# Side-chain preferences at a nanobody interface with a cupin domain

The starting design was a 124-residue nanobody that could not be placed with confidence on its target, an (S)-ureidoglycine aminohydrolase cupin domain-containing protein. All structures and outcomes described here were computed, and none was checked by experiment.

Target sequence: MTTPNFLSVDTDSVEPEAGAPAPDRLISGDPKFRTWNVEERDGGLYAGIWESTPGKWRIVYDEWEFCHILSGVSVISEDGGEARTVRAGDSFVLRPGFKGSWEVLETTRKEYVIKL

Starting nanobody: QVQLVESGGGLVQAGGSLRLSCAASGFKSRLGIIGWYRQAPGKQRELVAAIYSGGYTTYGDSVKGRFTISRGNAKNTVYLQMNSLSVEDTAVYYCARIPFFSRYVLLPNDADYWGQGTQVTVSS

Co-folded model of the target and the binder:
């Protein structure tokens, strides 16, 4: 339930935007995105829910992003660094300058906060 | 319902200026990037400038220092101020939207919506 000073982040309040990785970033599979961007504030602040079906693609971050995984299994790999498996209940931050890949092994849904 | 409508193109003398406008409507979310691309005859579309919804901007090398991308007060209009124009800037200029989670290097294939284009002709 949403009031002037309280905003629920869920998939019921907005219609999702469909997407996919650009073709030149796709590594494997045919991942399909859905994004429920529930909050947008001036100064590049966003909060919402994102979902992808299985696949793997390159990611390059110019933003700061907090992620909380709601469901599924994904592997986040940094170039020159570690691969990390993330599952429901895991939280993490990706910072500006992160380069690597996101692989969805089981359809993954996350809550996010993004600061551009 | 989703529309991107360019305006402001035309004929201008070398050394002159033009301001292009892109009016965006019908999008479910403002999270994303509005970019200006251009295509000269016989060439591929190339990135000119892009602005993220949070205000971050980027420019193609050939226009840095001469062109400025900005957002209007209502944030549904994006402007491209083009100064110090030369004949090499002659092209059709297109406004495009790139979904945030689908972006990479802002290639034309990253865009999901395009405007109709507006012609800019720079006379010598």
């Amino acid at each position: 339930m949403t009031t002037p000073n309280f905003l629920s982040v869920d998939t019921d309040s907005v219609e999702p935007e469909a997407g996919a990785p650009a073709p030149d970033r796709l590594i494997s599979g045919d991942p399909k995105f859905r994004t429920w961007n529930v909050e947008e504030r001036d100064g590049g602040l966003y909060a919402g829910i994102w979902e992808s079906t299985p696949g793997k693609w390159r990611i390059v971050y110019d933003e700061w992003e907090f992620c909380h995984i709601l469901s599924g299994v994904s592997v986040i790999s940094e170039d020159g660094g570690e691969a990390r498996t993330v599952r429901a209940g895991d939280s993490f931050v990706l910072r500006p300058g992160f380069k690597g890949s996101w692989e969805v092994l089981e359809t993954t849904r996350k809550e996010y906060v993004i600061k551009l | 319902q989703v529309q991107l409508v360019e305006s402001g193109g035309g004929l201008v003398q070398a050394g002159g200026s033009l301001r292009l406008s892109c009016a965006a409507s019908g999008f479910k979310s403002r999270l994303g990037i509005i970019g200006w691309y251009r295509q000269a005859p016989g060439k591929q579309r190339e990135l000119v400038a892009a602005i993220y919804s949070g205000g971050y901007t980027t420019y193609g090398d050939s226009v840095k220092g001469r062109f400025t991308i900005s957002r209007g007060n209502a944030k549904n209009t994006v402007y491209l101020q083009m100064n110090s124009l030369s004949v090499e800037d002659t092209a059709v200029y297109y406004c495009a939207r790139i979904p945030f989670f689908s972006r990479y290097v802002l290639l034309p294939n990253d865009a999901d919506y395009w405007g109709q284009g507006t012609q800019v002709t720079v006379s010598s």

Residues are numbered sequentially along each chain, not by an antibody scheme. Each trial mutated the nanobody's binding loops (CDR1 to CDR3) in the working design, the best variant up to that point, and was compared with it.

## 1. T58K/R103I

Thr58 in CDR2 and Arg103 in CDR3 had no assignable partners in the uncertain starting complex. Mutating both was predicted to strengthen binding greatly, and this variant became the working design. Lys58 formed a salt bridge with target Asp62, while Ile103 made no lasting contact. The charge pair may have anchored the nanobody, although the mutations were not tested separately.

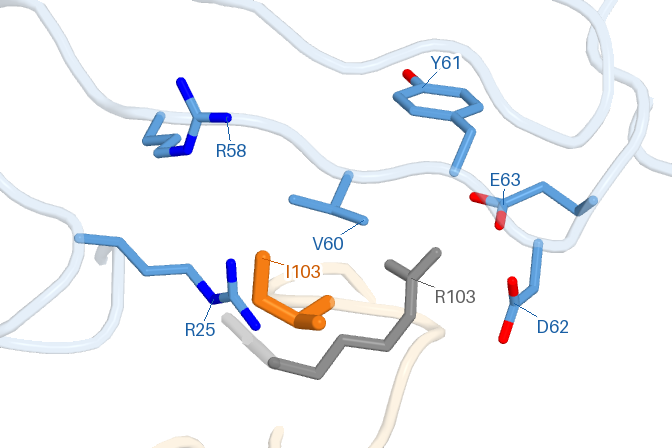
R103I near target Arg25, Asp62 and Glu63, with the old side chain in gray, the new one in orange and target residues in blue. Each close-up shows one of several predicted models, with close polar atoms joined by dashes; a bond that most other predictions lack is treated as absent in the text.

## 2. V105F

Val105 in CDR3 rested against Val60, on a target strand. Phenylalanine here was predicted to weaken binding and was not kept. The ring met the same valine and found no additional partner, suggesting that the site had little use for extra bulk.

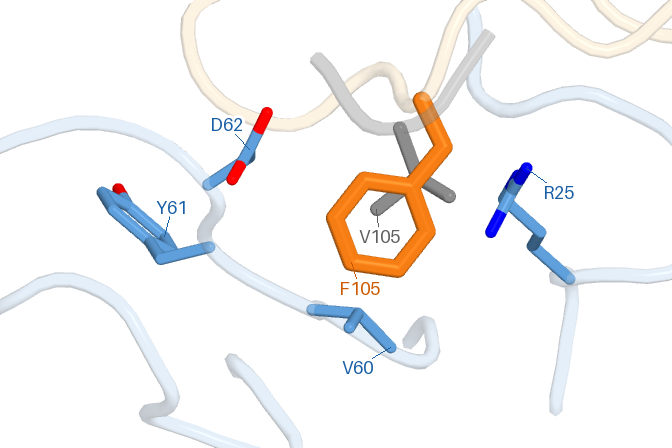
V105F beside target Arg25, Val60, Tyr61 and Asp62.

## 3. G54H

Gly54 in CDR2 lay in glancing contact with target Glu40, Arg41, Asp42 and Tyr46. With histidine in its place, predicted binding weakened, so glycine stayed. His54 hydrogen-bonded to Glu40 and leaned on both Glu40 and Arg41, while nanobody Phe100 reached target Tyr112. These gains did not explain the result; the loop may have needed glycine's backbone freedom.

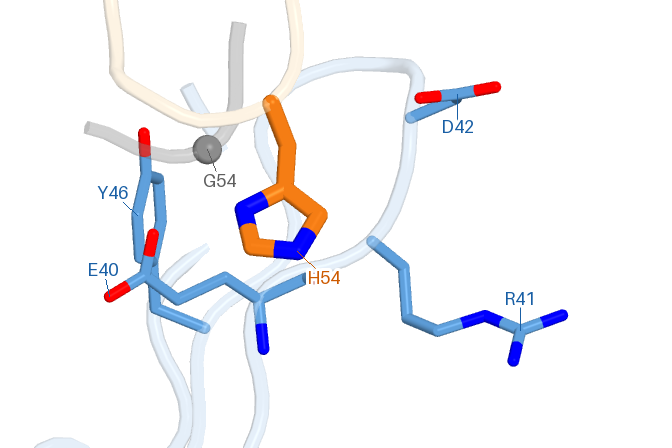
G54H among target Glu40, Arg41, Asp42 and Tyr46.

## 4. Y104G

Tyr104 in CDR3 lay against target Glu63 and Leu116. Removing its side chain was predicted to strengthen binding, and Y104G was carried forward. The Gly104 backbone hydrogen-bonded to Glu63, and nanobody Phe101, Ile103 and Val105 gained contacts with target Ala18, Leu116 and Asp62, respectively, though Phe100 left target Ile114. A smaller, more flexible residue probably let the loop settle closer.

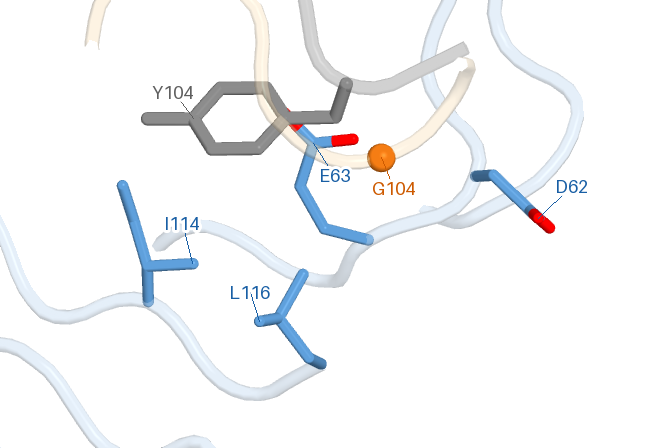
Y104G with target Asp62, Glu63, Ile114 and Leu116.

## 5. G55L/R97L/F100M

Gly55 in CDR2 grazed target Asp42; in CDR3, Arg97 formed a salt bridge with target Glu17, and Phe100 sat on target Asn37 and Tyr46. The triple mutation was predicted to weaken binding and was set aside. Neither leucine held a contact, and Met100 only brushed target Asn37 and Tyr112. CDR1 gained contacts with Glu17 and Asn37 but lost its salt bridge to target Glu40. Lost charge pairing or lost aromatic packing could each have contributed.

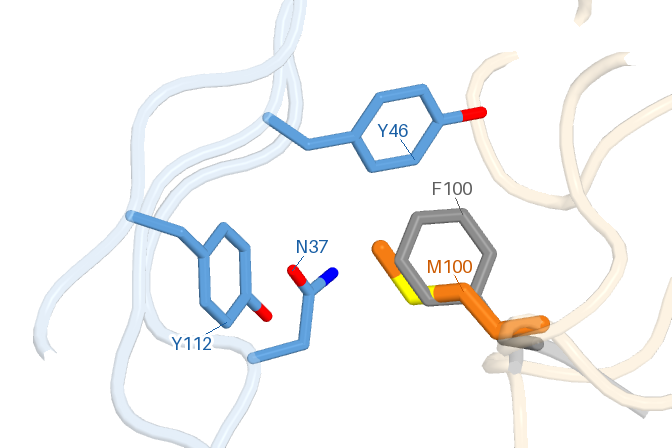
F100M near target Asn37, Tyr46 and Tyr112.

## 6. S29N/R30G/D110Y

In CDR1, Ser29 lightly touched target Glu17 and Arg30 paired with target Glu40. Asp110 in CDR3 formed a salt bridge with target Arg25, close to the like-charged Asp24. Predicted binding fell sharply when all three were replaced, and the working design stood. Asn29 made only faint contacts, Gly30 made no steady ones, and Tyr110 lay on target Ala22 and Arg25. Removing two salt bridges was a plausible cause, but their shares could not be separated here.

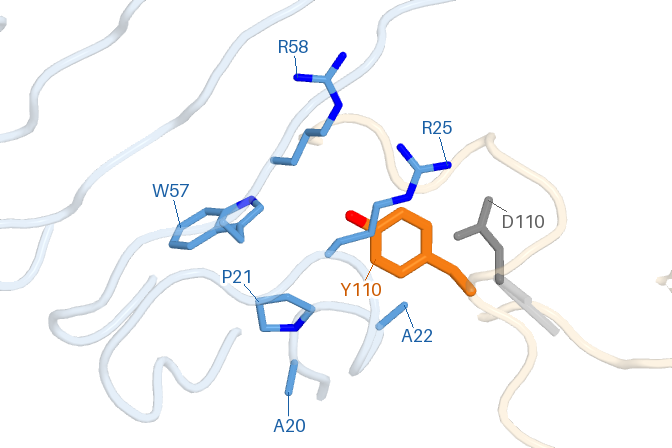
D110Y with target Ala22, Arg25 and surrounding residues.

## 7. I103R

Ile103 made nonpolar contacts with target Ile114 and Leu116. Returning it to arginine was predicted to strengthen binding, and the change was adopted. Arg103 kept both contacts and added salt bridges to target Glu63 and Glu65, as its long hydrocarbon stem and charged tip allow. This apparently outweighed its proximity to target Lys110 and the loss of the Gly104 hydrogen bond. In hindsight, Lys58 was the likelier source of the gain in trial 1.

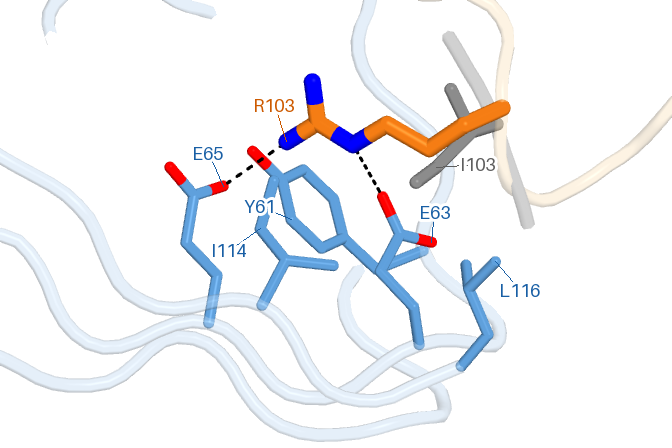
I103R among target Glu63, Glu65, Ile114 and Leu116.

## 8. Y56F/D110R

Tyr56 in CDR2 covered target Gly43, Gly44 and Leu116, while Asp110 paired with target Arg25. Together the mutations were predicted to weaken binding markedly, and neither was retained. Phe56 preserved the tyrosine's contacts. Arg110 bridged to target Asp24 but placed a positive charge beside Arg25, and nanobody Asn109 lost its packing against Asp24. The charge reversal therefore seemed the more likely cause.

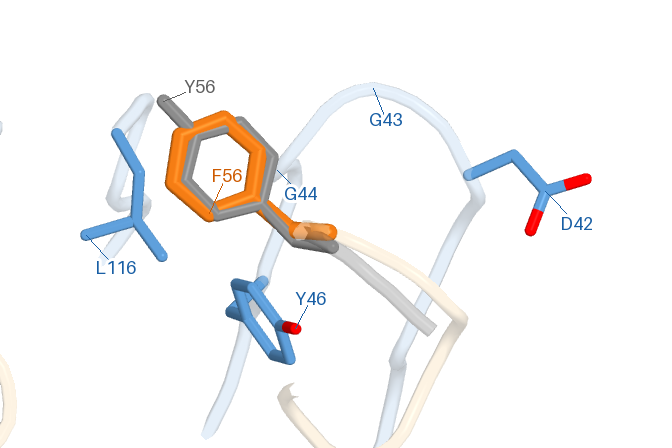
Y56F beside target Gly43, Gly44 and Leu116.

## 9. N109S

Asn109 in CDR3 lay against Asp24, in a target helix, and hydrogen-bonded to it. Serine left predicted binding essentially unchanged, and the working design kept asparagine. Ser109 maintained the hydrogen bond, so either small polar side chain appeared adequate.

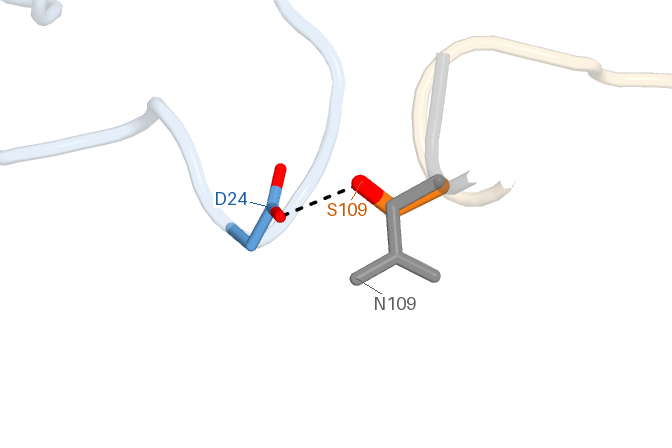
N109S next to target Asp24.

## 10. G55L/F100I

Gly55 skirted target Asp42, and Phe100 nestled against target Asn37, Tyr46 and Ile114. This pair of mutations was predicted to weaken binding severely and was discarded. The nanobody could no longer be positioned reliably, leaving no new contacts to interpret. Branched isoleucine may have been a poor substitute for a flat ring, but, as in trial 5, Leu55 could also have been responsible.

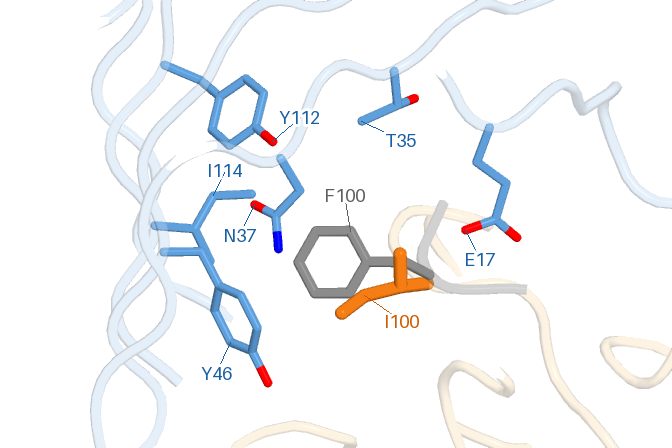
F100I with target Asn37, Tyr46, Ile114 and nearby residues.

## 11. G104R/L107W/N109R

Within CDR3, Gly104 lay loosely beside target Asp62 and Glu63, Leu107 skimmed target Arg25, and Asn109 hydrogen-bonded to target Asp24. Much weaker binding was predicted for the triple mutant, which was dropped. Arg109 formed a salt bridge with Asp24, but both new arginines approached Arg25, and Trp107 remained peripheral. Nanobody Arg103 also lost its packing against target Ile114 and Leu116. Charge repulsion and a disturbed loop probably outweighed the added bridge.

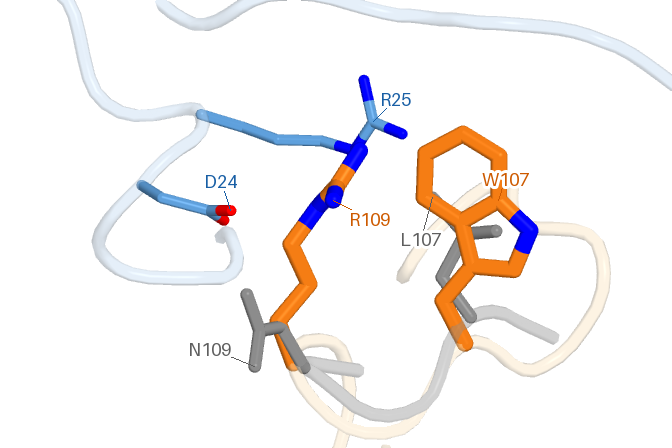
N109R and L107W near target Asp24 and Arg25.

## 12. D110L

Asp110, the salt-bridge partner of target Arg25, was changed alone to leucine. The mutation was predicted to weaken binding greatly, so aspartate remained. Leu110 scarcely reached target Ala22 and Arg25. Because leucine is similar in shape but uncharged, the result pointed to the salt bridge, whose loss may also have accounted for much of trials 6 and 8.

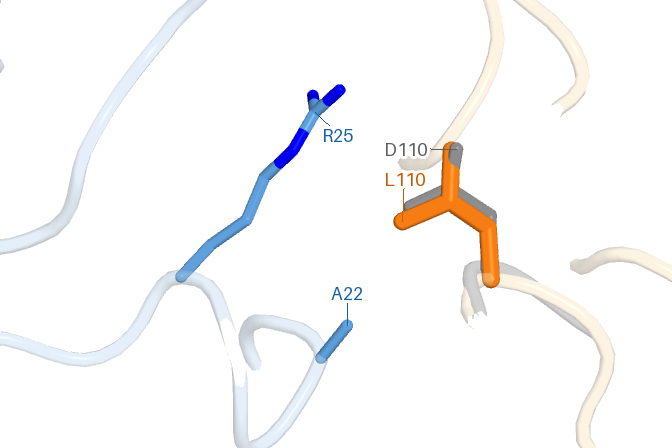
D110L beside target Ala22 and Arg25.

## 13. G55R/P99N/F100W

Gly55 and the CDR3 residue Pro99 made marginal contact with target Asp42 and Glu17, respectively, while Phe100 lay on target Asn37, Tyr46 and Ile114. The combination was predicted to strengthen binding and became the working design.

Arg55 stayed at the fringe, Asn99 hydrogen-bonded to the backbone of target Ala20 and touched Ala22, and Trp100 rested on Tyr46. CDR1 gained contacts with Glu17, although its Arg30 gave up the salt bridge to target Glu40. Asparagine can donate hydrogen bonds where proline cannot, and tryptophan kept position 100 aromatic; either may have helped.

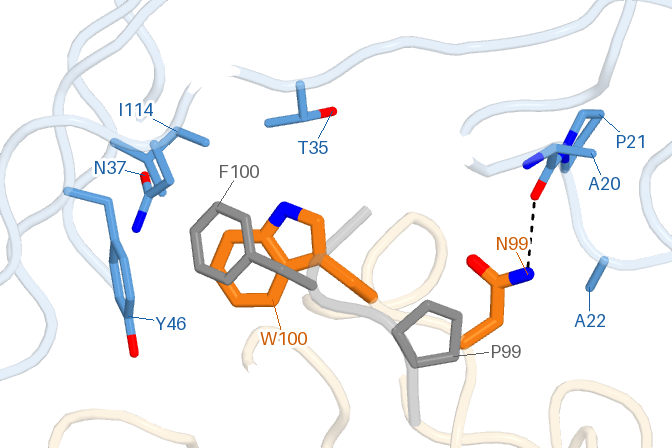
F100W and P99N with target Ala20, Ala22, Asn37 and Tyr46.

## 14. N99Y/D110V

Asn99 engaged the target loop at Ala20 and Ala22, and Asp110 still paired with target Arg25. Replacing both weakened predicted binding considerably, and the variant was not kept. The nanobody shifted on the target, with Tyr99 lying across target Ala18, Gly19 and Phe33 and hydrogen-bonding to Thr35. Val110 hardly touched Arg25, and nanobody Arg103 lost its nonpolar contacts. Given trial 12, the missing salt bridge could have sufficed, leaving the effect of tyrosine uncertain.

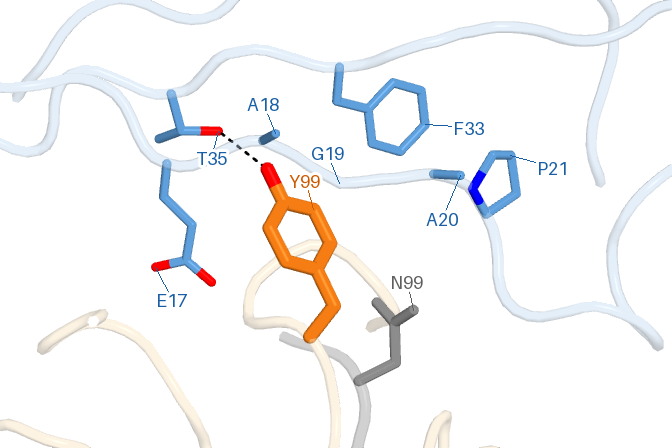
N99Y among target Ala18, Gly19, Phe33 and Thr35.

## 15. F101Q

Phe101 in CDR3 sat against Phe33 and Trp50, two aromatic residues on target strands. Glutamine was predicted to weaken binding, and phenylalanine was retained. Gln101 still met Phe33 but no longer Trp50, and nanobody Asn99 lost contact with target Ala22. A polar amide was presumably a poorer match for this aromatic patch.

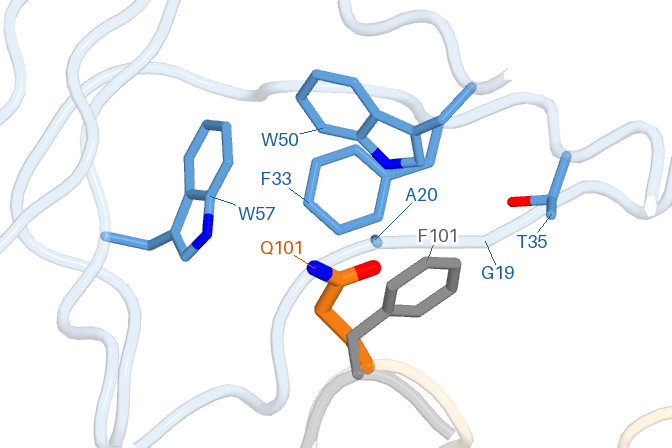
F101Q near target Phe33, Thr35 and Trp50.

## 16. S102D

Ser102 in CDR3 made only slight contact with target Ala22 and Arg25. For aspartate, the prediction was a large weakening of binding, so serine stayed. Asp102 did form a salt bridge with Arg25, but nanobody Asn99 lost its hold on target Ala20 and Ala22, and Arg103 lost its packing against target Glu63. Accommodating the new charge may have pulled the loop away from more valuable contacts.

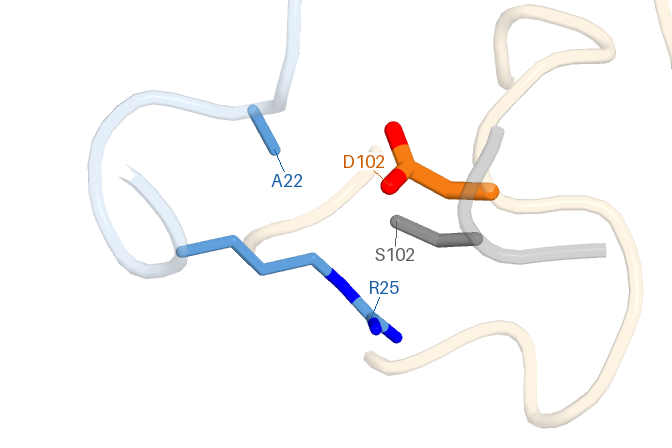
S102D beside target Ala22 and Arg25.

## 17. L31I/F101Q/V105T

Leu31 in CDR1 lay on target Glu17, Thr35 and Asn37, and Phe101 on target Phe33 and Trp50. Val105 touched target Val60 and hydrogen-bonded through its backbone to target Arg25. The three mutations were predicted to weaken binding and were not adopted. Ile31 had no stable partner, Gln101 traded Trp50 for a hydrogen bond to Thr35, and Thr105 kept Val60 while hydrogen-bonding to Arg25. Nanobody Lys58 also lost its salt bridge. Reduced nonpolar packing was a plausible cause, although F101Q had been unfavorable alone and the other two could not be judged individually.

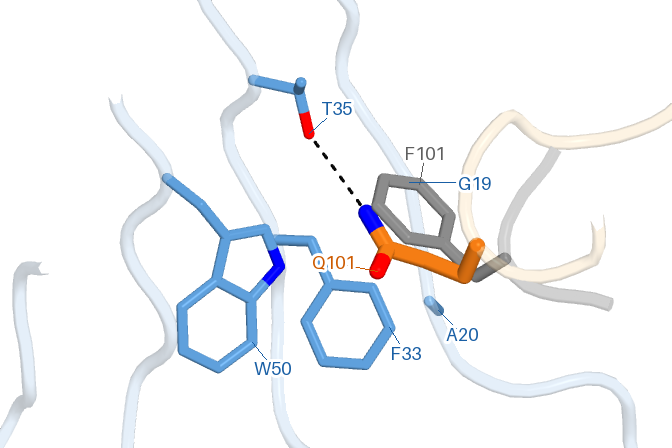
F101Q with target Gly19, Ala20, Phe33, Thr35 and Trp50.

## The best design and the target's preferences

The best design overall was that of trial 13, which differed from the start by G55R/T58K/P99N/F100W/Y104G. It had a confidently modelled interface and was predicted to bind far more strongly than the starting nanobody.

Final sequence: QVQLVESGGGLVQAGGSLRLSCAASGFKSRLGIIGWYRQAPGKQRELVAAIYSGRYTKYGDSVKGRFTISRGNAKNTVYLQMNSLSVEDTAVYYCARINWFSRGVLLPNDADYWGQGTQVTVSS

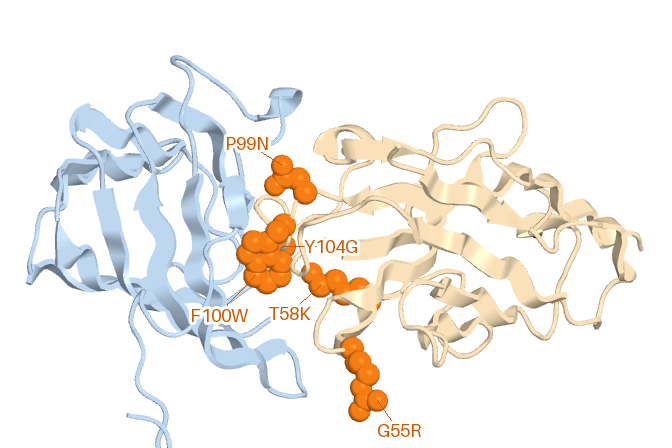
The final complex, with the target in pale blue, the nanobody in pale orange and side chains that differ from the start as orange spheres.

The predictions favored complementary charges at three nanobody positions: Asp110 against target Arg25, Arg103 against target Glu63 and Glu65, and, on less direct evidence, Lys58 against target Asp62. Every variant lacking Asp110 fared far worse. They also favored phenylalanine at 101 for target Phe33 and Trp50, and probably an aromatic ring at 100 for target Tyr46, although that position was never changed alone. Nanobody Leu31, Tyr56 and Val105 supplied further packing, Asn99 hydrogen-bonded to the target backbone, and either asparagine or serine served at 109.

Small residues were preferred at several points in the nanobody's loops, with glycine favored over histidine at 54 and over tyrosine at 104, and valine over phenylalanine at 105. The predictions argued against aspartate at 102 and, in combined mutations, against added positive charge near target Arg25. Several poorer variants gained a hydrogen bond or salt bridge, so a new contact was best judged together with what the rest of the interface gave up.